# Minibinder variants against L-threonylcarbamoyladenylate synthase

The target is L-threonylcarbamoyladenylate synthase from Candidatus Saccharibacteria.

Target sequence: MGNGGLTMPALRISALSDPRLIDLLKNGAIGVMPTDTVYGLVGIANNQLAITRLYHLKSRARQPGTTIAATTDQLIALGFPRAEVLKAARFWPNAVSVEMSAASLPRYLSDGQEHMAARIPAHSDLQKLLLTTGPLMTTSANTPNAPTSQSIDQAIDYFGEKIDFYVDIGPLGDRPPSTIIGFDSAGEIIVYRQGAVPIL

Starting binder sequence: MVEFLKKLFLDYVMKDHGLSRKEGEKVFERIKARYPDVFGLDLSDEELQEMKKYFQNFLKAFYELFRIQNGIK

In silico complex, binder last:
Amino acid sequence: MGNGGLTMPALRISALSDPRLIDLLKNGAIGVMPTDTVYGLVGIANNQLAITRLYHLKSRARQPGTTIAATTDQLIALGFPRAEVLKAARFWPNAVSVEMSAASLPRYLSDGQEHMAARIPAHSDLQKLLLTTGPLMTTSANTPNAPTSQSIDQAIDYFGEKIDFYVDIGPLGDRPPSTIIGFDSAGEIIVYRQGAVPIL
Amino acid sequence: MVEFLKKLFLDYVMKDHGLSRKEGEKVFERIKARYPDVFGLDLSDEELQEMKKYFQNFLKAFYELFRIQNGIK
Repeated sequence: MGNGGLTMPALRISALSDPRLIDLLKNGAIGVMPTDTVYGLVGIANNQLAITRLYHLKSRARQPGTTIAATTDQLIALGFPRAEVLKAARFWPNAVSVEMSAASLPRYLSDGQEHMAARIPAHSDLQKLLLTTGPLMTTSANTPNAPTSQSIDQAIDYFGEKIDFYVDIGPLGDRPPSTIIGFDSAGEIIVYRQGAVPIL
Repeated sequence: MVEFLKKLFLDYVMKDHGLSRKEGEKVFERIKARYPDVFGLDLSDEELQEMKKYFQNFLKAFYELFRIQNGIK
């Protein structure tokens, strides 16, 4: 079926502050953008279609991403338990993701997992975006078994026109991901991954 | 799924943007071709109804971006 020459390529944006990004995200668009750590593949956590599309793109069931938010209230409203969020809050804002119960998250978001990581990033432009959009789900910007994107050119090689936007702020280099922690039954810290922030 | 989404899109563009049905159907074929991931979702009729507002918002956003990228007022 011919298209008559009309096109709709993925939109390339140069800053998190671009108002087109907010509009795209609010309406269920998915794309690659910088985070407080690495480039991430993102969608609005409160949008079932966006999250379903993200999981479909990754082709990997049971590997949920990390929820990022501007405030603890945003995390609680999404369904993270208040007690766990408040216990985690002493690590935020920072590149520390905390595994918490997913039992009260929307099922499409948790993807059947009993726990899901969340964080409040220390990144001013990202904070401004999150205050407006609400929480985002972020996952690695790669295809299965491939390295995480360090530049938008690499992300375009992976995803092409399968996503709606790319926010290009240039190469990010070899940045560590977030540190991932959780709490055991006694309330002690478990370090699942030592990343950008040392947990001692 | 195709019939459900087509009705949502045509209702929107014919009512809110004054497209003819033929014009709307042409654009809808671009949506279908552009988003095989969306149209390939295996959703029950109940799930389609539960997700109706997400689909409506998605189709509206597509059309807004489509107009901008193709210079259509």

All structures and outcomes come from a structure prediction model, with nothing measured in the lab.

## F62->E

In silico, the predicted affinity of the F62->E candidate falls far below that of its parent, the starting design. F62, on binder helix 4, rests against target M8. With glutamate there, the model cannot place the binder reliably, so no new contacts can be described. A charge beside the nonpolar methionine is a plausible cause. The mutation is dropped.

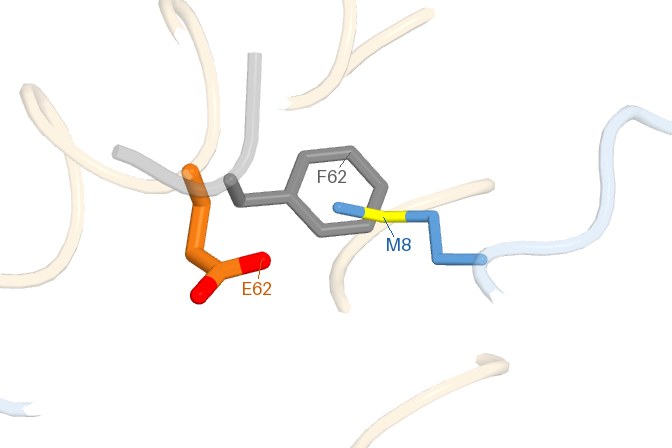
F62->E and target M8, with the old side chain in gray, the new one in orange and the target in blue. Only one of the repeated predictions is pictured each time, with dashes for its possible hydrogen bonds; the discussion ignores those that don't recur across predictions.

## Y54->D

In simulations of the complex, Y54->D is predicted to bind more favorably than the parent. The tyrosine, on helix 4, hydrogen-bonds to the backbone of target N46 and lies against target N47 and Q48. Aspartate instead bonds to the backbone of target Q48 and L49 while touching N47 and L49.

These residues mark the start of a target helix, where free backbone NH groups typically suit a short hydrogen-bond acceptor. That fit may explain the gain, which comes despite the loss of a salt bridge between binder D37 and target R53. This candidate becomes the parent.

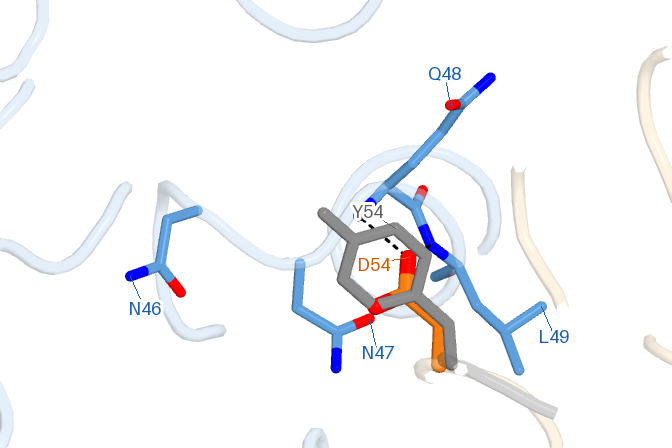
Y54->D with target N46, N47, Q48 and L49.

## A33->L

If the binder takes on A33->L, its engagement with the target will likely be preserved. Neither alanine nor leucine at this helix 2 position keeps a contact with the target, so the added nonpolar surface appears to have no partner. The parent retains A33.

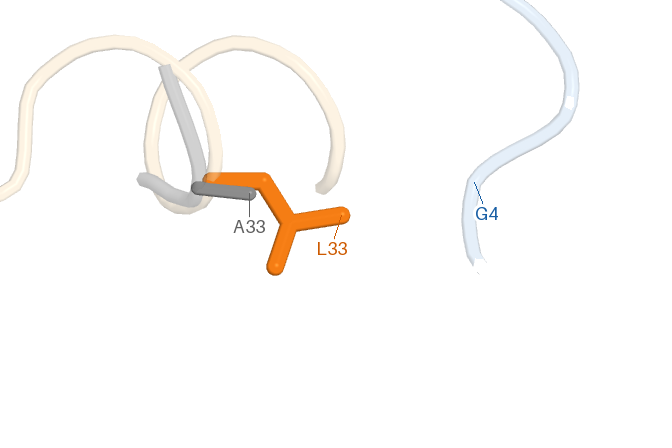
A33->L with target G4.

## Q69->M

Swap in Q69->M and the binder is predicted to bind much like the parent. Q69, late in helix 4, lies against target M8 and P9 and hydrogen-bonds to the P9 backbone. Methionine gives up that bond but keeps the packing and extends it to target L11. The polar loss and nonpolar gain may cancel, and Q69 stays.

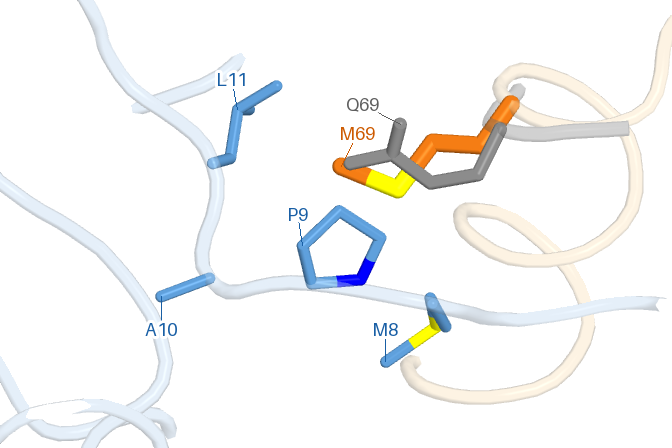
Q69->M with target M8, P9, A10 and L11.

## A33->I

A33->I is a probable wash for binding. Like the alanine it replaces, isoleucine forms no lasting contact with the target. Together with the leucine result, this suggests that hydrophobic bulk at this point on helix 2 adds little, however it is branched. The parent is unchanged.

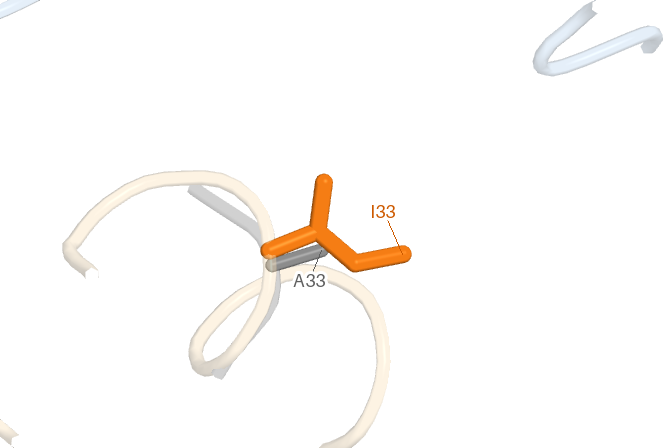
A33->I, with no target residue near enough to draw.

## R30->P

The computed affinity of R30->P is on par with that of the parent. R30, on helix 2, only grazes target N3 and L6, and proline just brushes L6. Elsewhere, binder D37 regains its salt bridge with target R53 and binder F66 meets target M8, while binder D54 loses its packing against target N47.

Proline usually strains a helix, but no net cost appears here, perhaps because the arginine contributes little in this parent. The mutation is not carried forward.

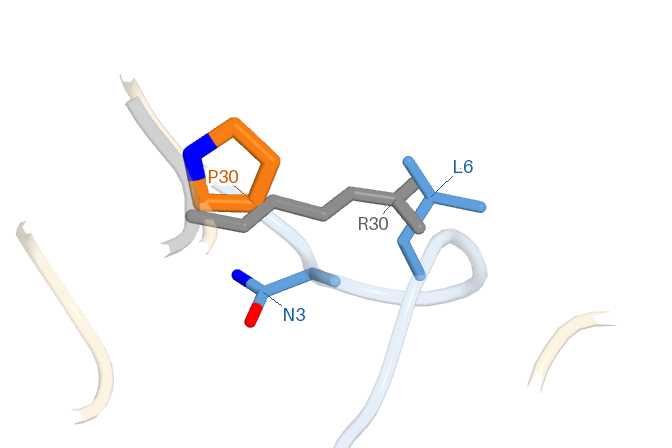
R30->P with target N3 and L6.

## K32->A

In the modelled complex, K32->A binds about as favorably as the parent. Neither side chain at this helix 2 position holds on to the target. Other contacts shift: binder D37 gains packing and a salt bridge with target R53, and binder F62 reaches target A29. Meanwhile, binder Y35 loses a hydrogen bond to target D164, and binder D54 parts from target N47. These shifts bring no net benefit, and K32 stays.

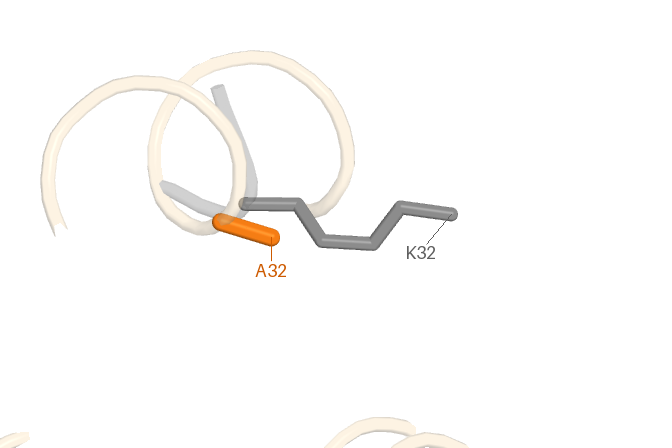
K32->A, with no target residue within drawing range.

## L65->V

With L65->V, engagement with the target will likely hold steady. L65, on helix 4, touches target M8 and L11, whereas the shorter valine reaches only M8. Binder Q69 also stops packing against target P9. A smaller nonpolar residue seems adequate here, possibly because it still covers M8. The parent keeps L65.

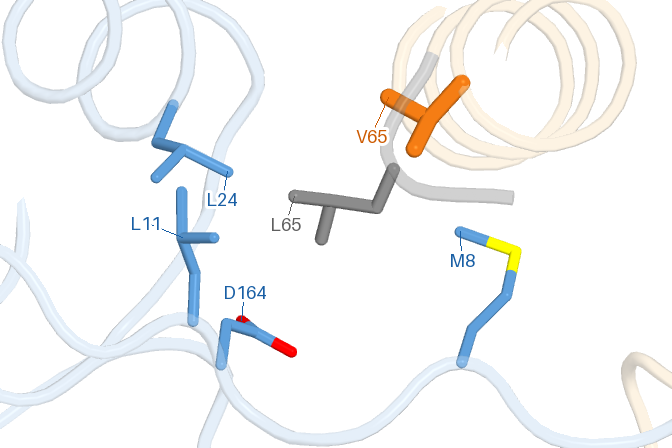
L65->V with target M8, L11, L24 and D164.

## R34->K

Swapping in R34->K gives a binder that is predicted to be weaker. From helix 2, R34 hydrogen-bonds to the backbone of target M8, E161 and I163 and lies against M8 and E161. Lysine keeps the bonds to M8 and E161, but loses the bond to I163 and the packing against E161.

Both residues are positive, so the difference probably lies in geometry. The broad guanidinium group of arginine can bridge carbonyls on separate target loops that the compact amine of lysine cannot span. R34 is retained.

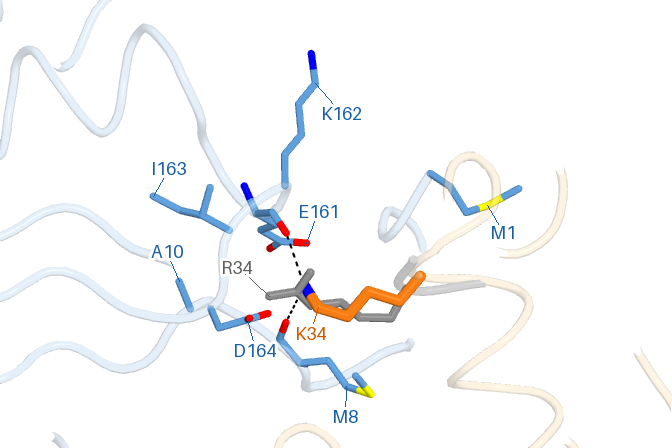
R34->K with nearby target residues, including M8, E161 and I163.

## K53->P

K53->P probably makes no real difference to binding. This helix 4 position has no persistent target contact as either lysine or proline, and no other contacts change. Its place near the start of the helix may make proline easier to accommodate. The mutation is not kept.

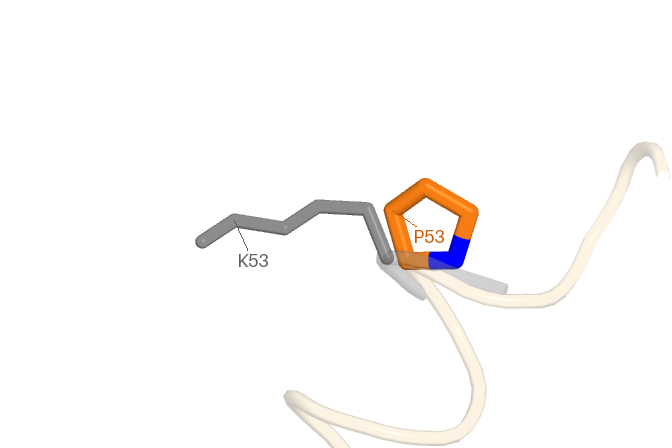
K53->P, with no target residue close enough to show.

## N57->D

In silico, the predicted affinity of N57->D declines relative to the parent. N57, on helix 4, sits against target N27, and aspartate leaves only a glancing contact there. A salt bridge forms between binder D37 and target R53 but does not rescue the candidate. Since asparagine and aspartate are similar in size, the site appears to prefer a neutral amide, which can donate hydrogen bonds, to a negative charge. N57 stays.

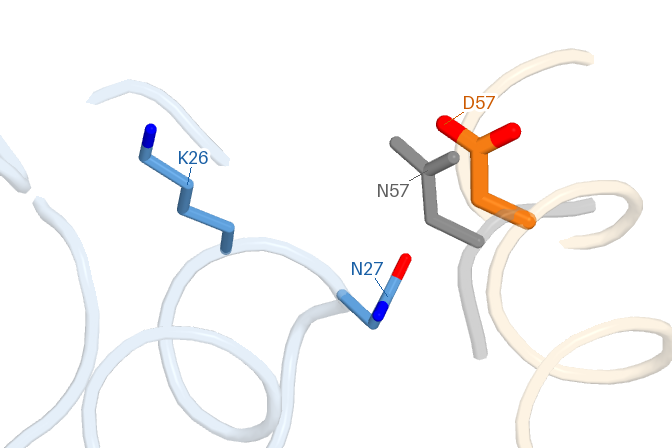
N57->D with target K26 and N27.

## E64->L

In simulations, E64->L is predicted to bind the target more favorably than the parent does. E64, on helix 4, has no stable target contact, while leucine settles against D23 and L24 on a target helix. Leucine probably helps by covering nonpolar surface there, and removing a negative charge near D23 may also contribute.

Binder F58 gains a backbone-to-backbone hydrogen bond with target N27, and binder F66 meets target M8. Binder D54 adds packing against target Q48 but loses its bond to the target L49 backbone. The new parent is Y54->D/E64->L.

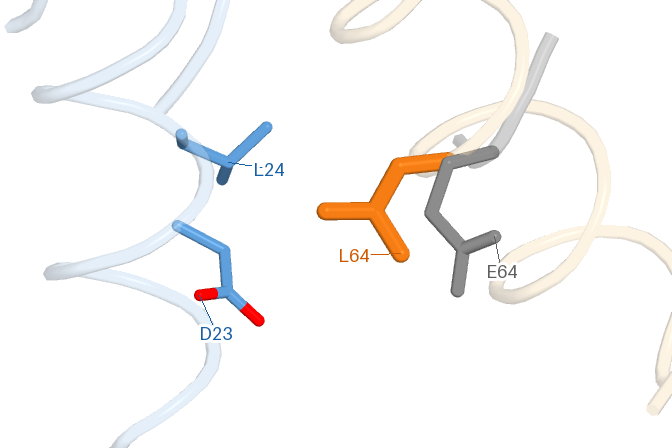
E64->L with target D23 and L24.

## F62->P

If the binder takes on F62->P, its engagement with the target will likely be impaired. Proline keeps only a trace of the contact that phenylalanine makes with target M8, and binder L41 separates from target T52. New contacts do not compensate: binder I31 meets target M8, binder K60 meets target N27, and binder D37 pairs with target R53. Proline lacks a backbone NH and may distort the middle of helix 4, which carries much of the interface. The mutation is dropped.

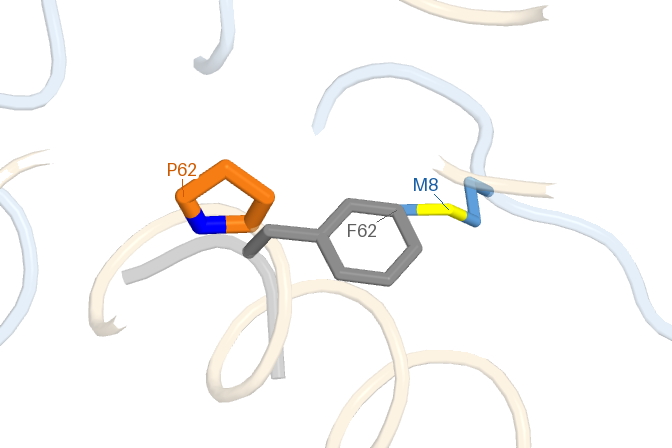
F62->P with target M8.

## F62->A

Swap in F62->A and the result is predicted to be a stronger binder. Alanine, unlike phenylalanine, scarcely reaches target M8, but binder R30 and I31 now close against that methionine. Binder D37 forms its salt bridge with target R53, while binder L41 loses contact with target T52 and H56.

Removing the ring may give helix 2 room to approach target M8. Small size alone cannot explain the gain, since proline also brings binder I31 into contact. Alanine plausibly supplies that room without the backbone strain of proline or the charge of glutamate. The parent becomes Y54->D/F62->A/E64->L.

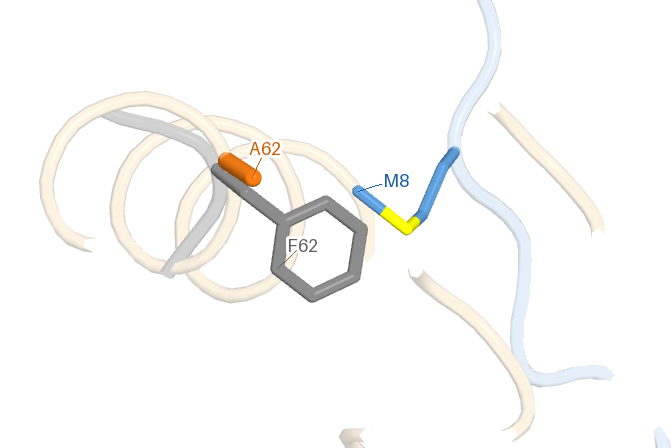
F62->A with target M8.

## D54->N

D54->N is a probable wash on this target. In the parent, D54 touches target N47 and Q48 and hydrogen-bonds to the Q48 backbone. Asparagine bonds to the backbone of target Q48 and L49 and rests against L49, while binder F58 loses its backbone bond with target N27. The earlier advantage over tyrosine therefore seems to come from a short, hydrogen-bonding side chain more than from charge. D54 stays.

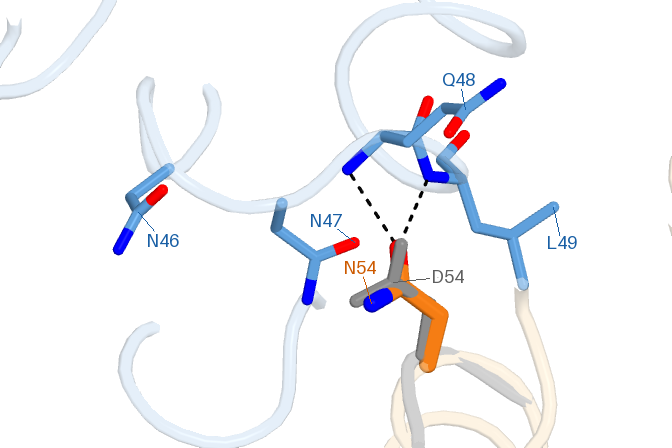
D54->N with target N46, N47, Q48 and L49.

## V38->E

The computed affinity of V38->E is about level with that of the parent. V38, on helix 3, lies against target L49 and R53. Glutamate gives up L49 but remains against R53 and forms a salt bridge with it. Binder D37 switches its salt bridge from target R53 to target K162, and binder Y35 loses its packing against R53. The new ion pair appears to replace existing interactions more than add to them, and the mutation is not kept.

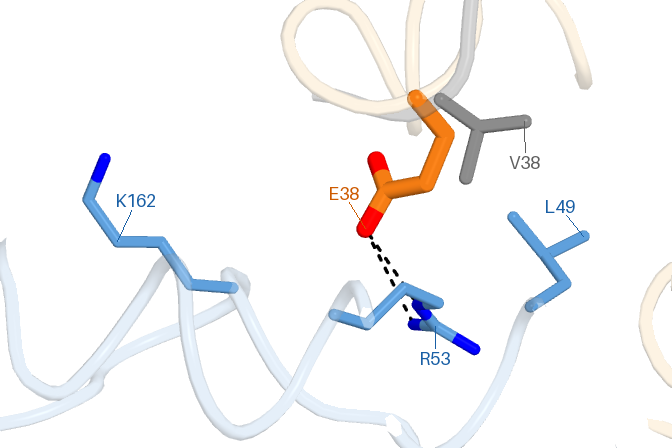
V38->E with target L49, R53 and K162.

## Y54->D/F62->A/E64->L

The best design overall carries Y54->D/F62->A/E64->L. It is predicted to bind far better than the starting design, and its interface is modelled with confidence.

Final binder sequence: MVEFLKKLFLDYVMKDHGLSRKEGEKVFERIKARYPDVFGLDLSDEELQEMKKDFQNFLKAAYLLFRIQNGIK

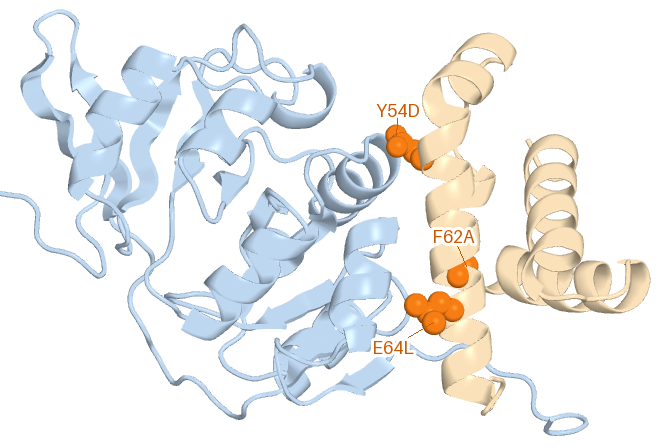
The whole final complex, with the target in pale blue, the binder in pale orange and the side chains of Y54->D/F62->A/E64->L as orange spheres.

## What the target wants from a binder

The predictions favor a binder that surrounds target M8 with nonpolar surface and hydrogen-bonds to the nearby backbone. In the final model, binder R30, I31, R34, L65, F66 and Q69 all touch this methionine. Binder position 34 favors arginine over lysine, probably because it links the backbone of target M8, E161 and I163. Position 62 does best with small, helix-compatible alanine, while valine at 65 and methionine at 69 are tolerated.

Elsewhere on binder helix 4, the predictions favor a short polar residue at 54, either aspartate or asparagine, for the backbone around target Q48. They also favor neutral asparagine at 57 against target N27, and leucine at 64 against target D23 and L24. Binder V38, M51, F55 and F58 cover target L49, although of these only V38 is varied.

The choices to avoid in the binder are glutamate or proline at 62, aspartate at 57 and lysine at 34. The original aromatic rings at 54 and 62 and glutamate at 64 are also less favorable than their replacements. Little is expected from mutating positions 32, 33 and 53, which hold no contact with the target, or from pursuing a salt bridge to target R53, which appears in better, worse and unchanged candidates alike.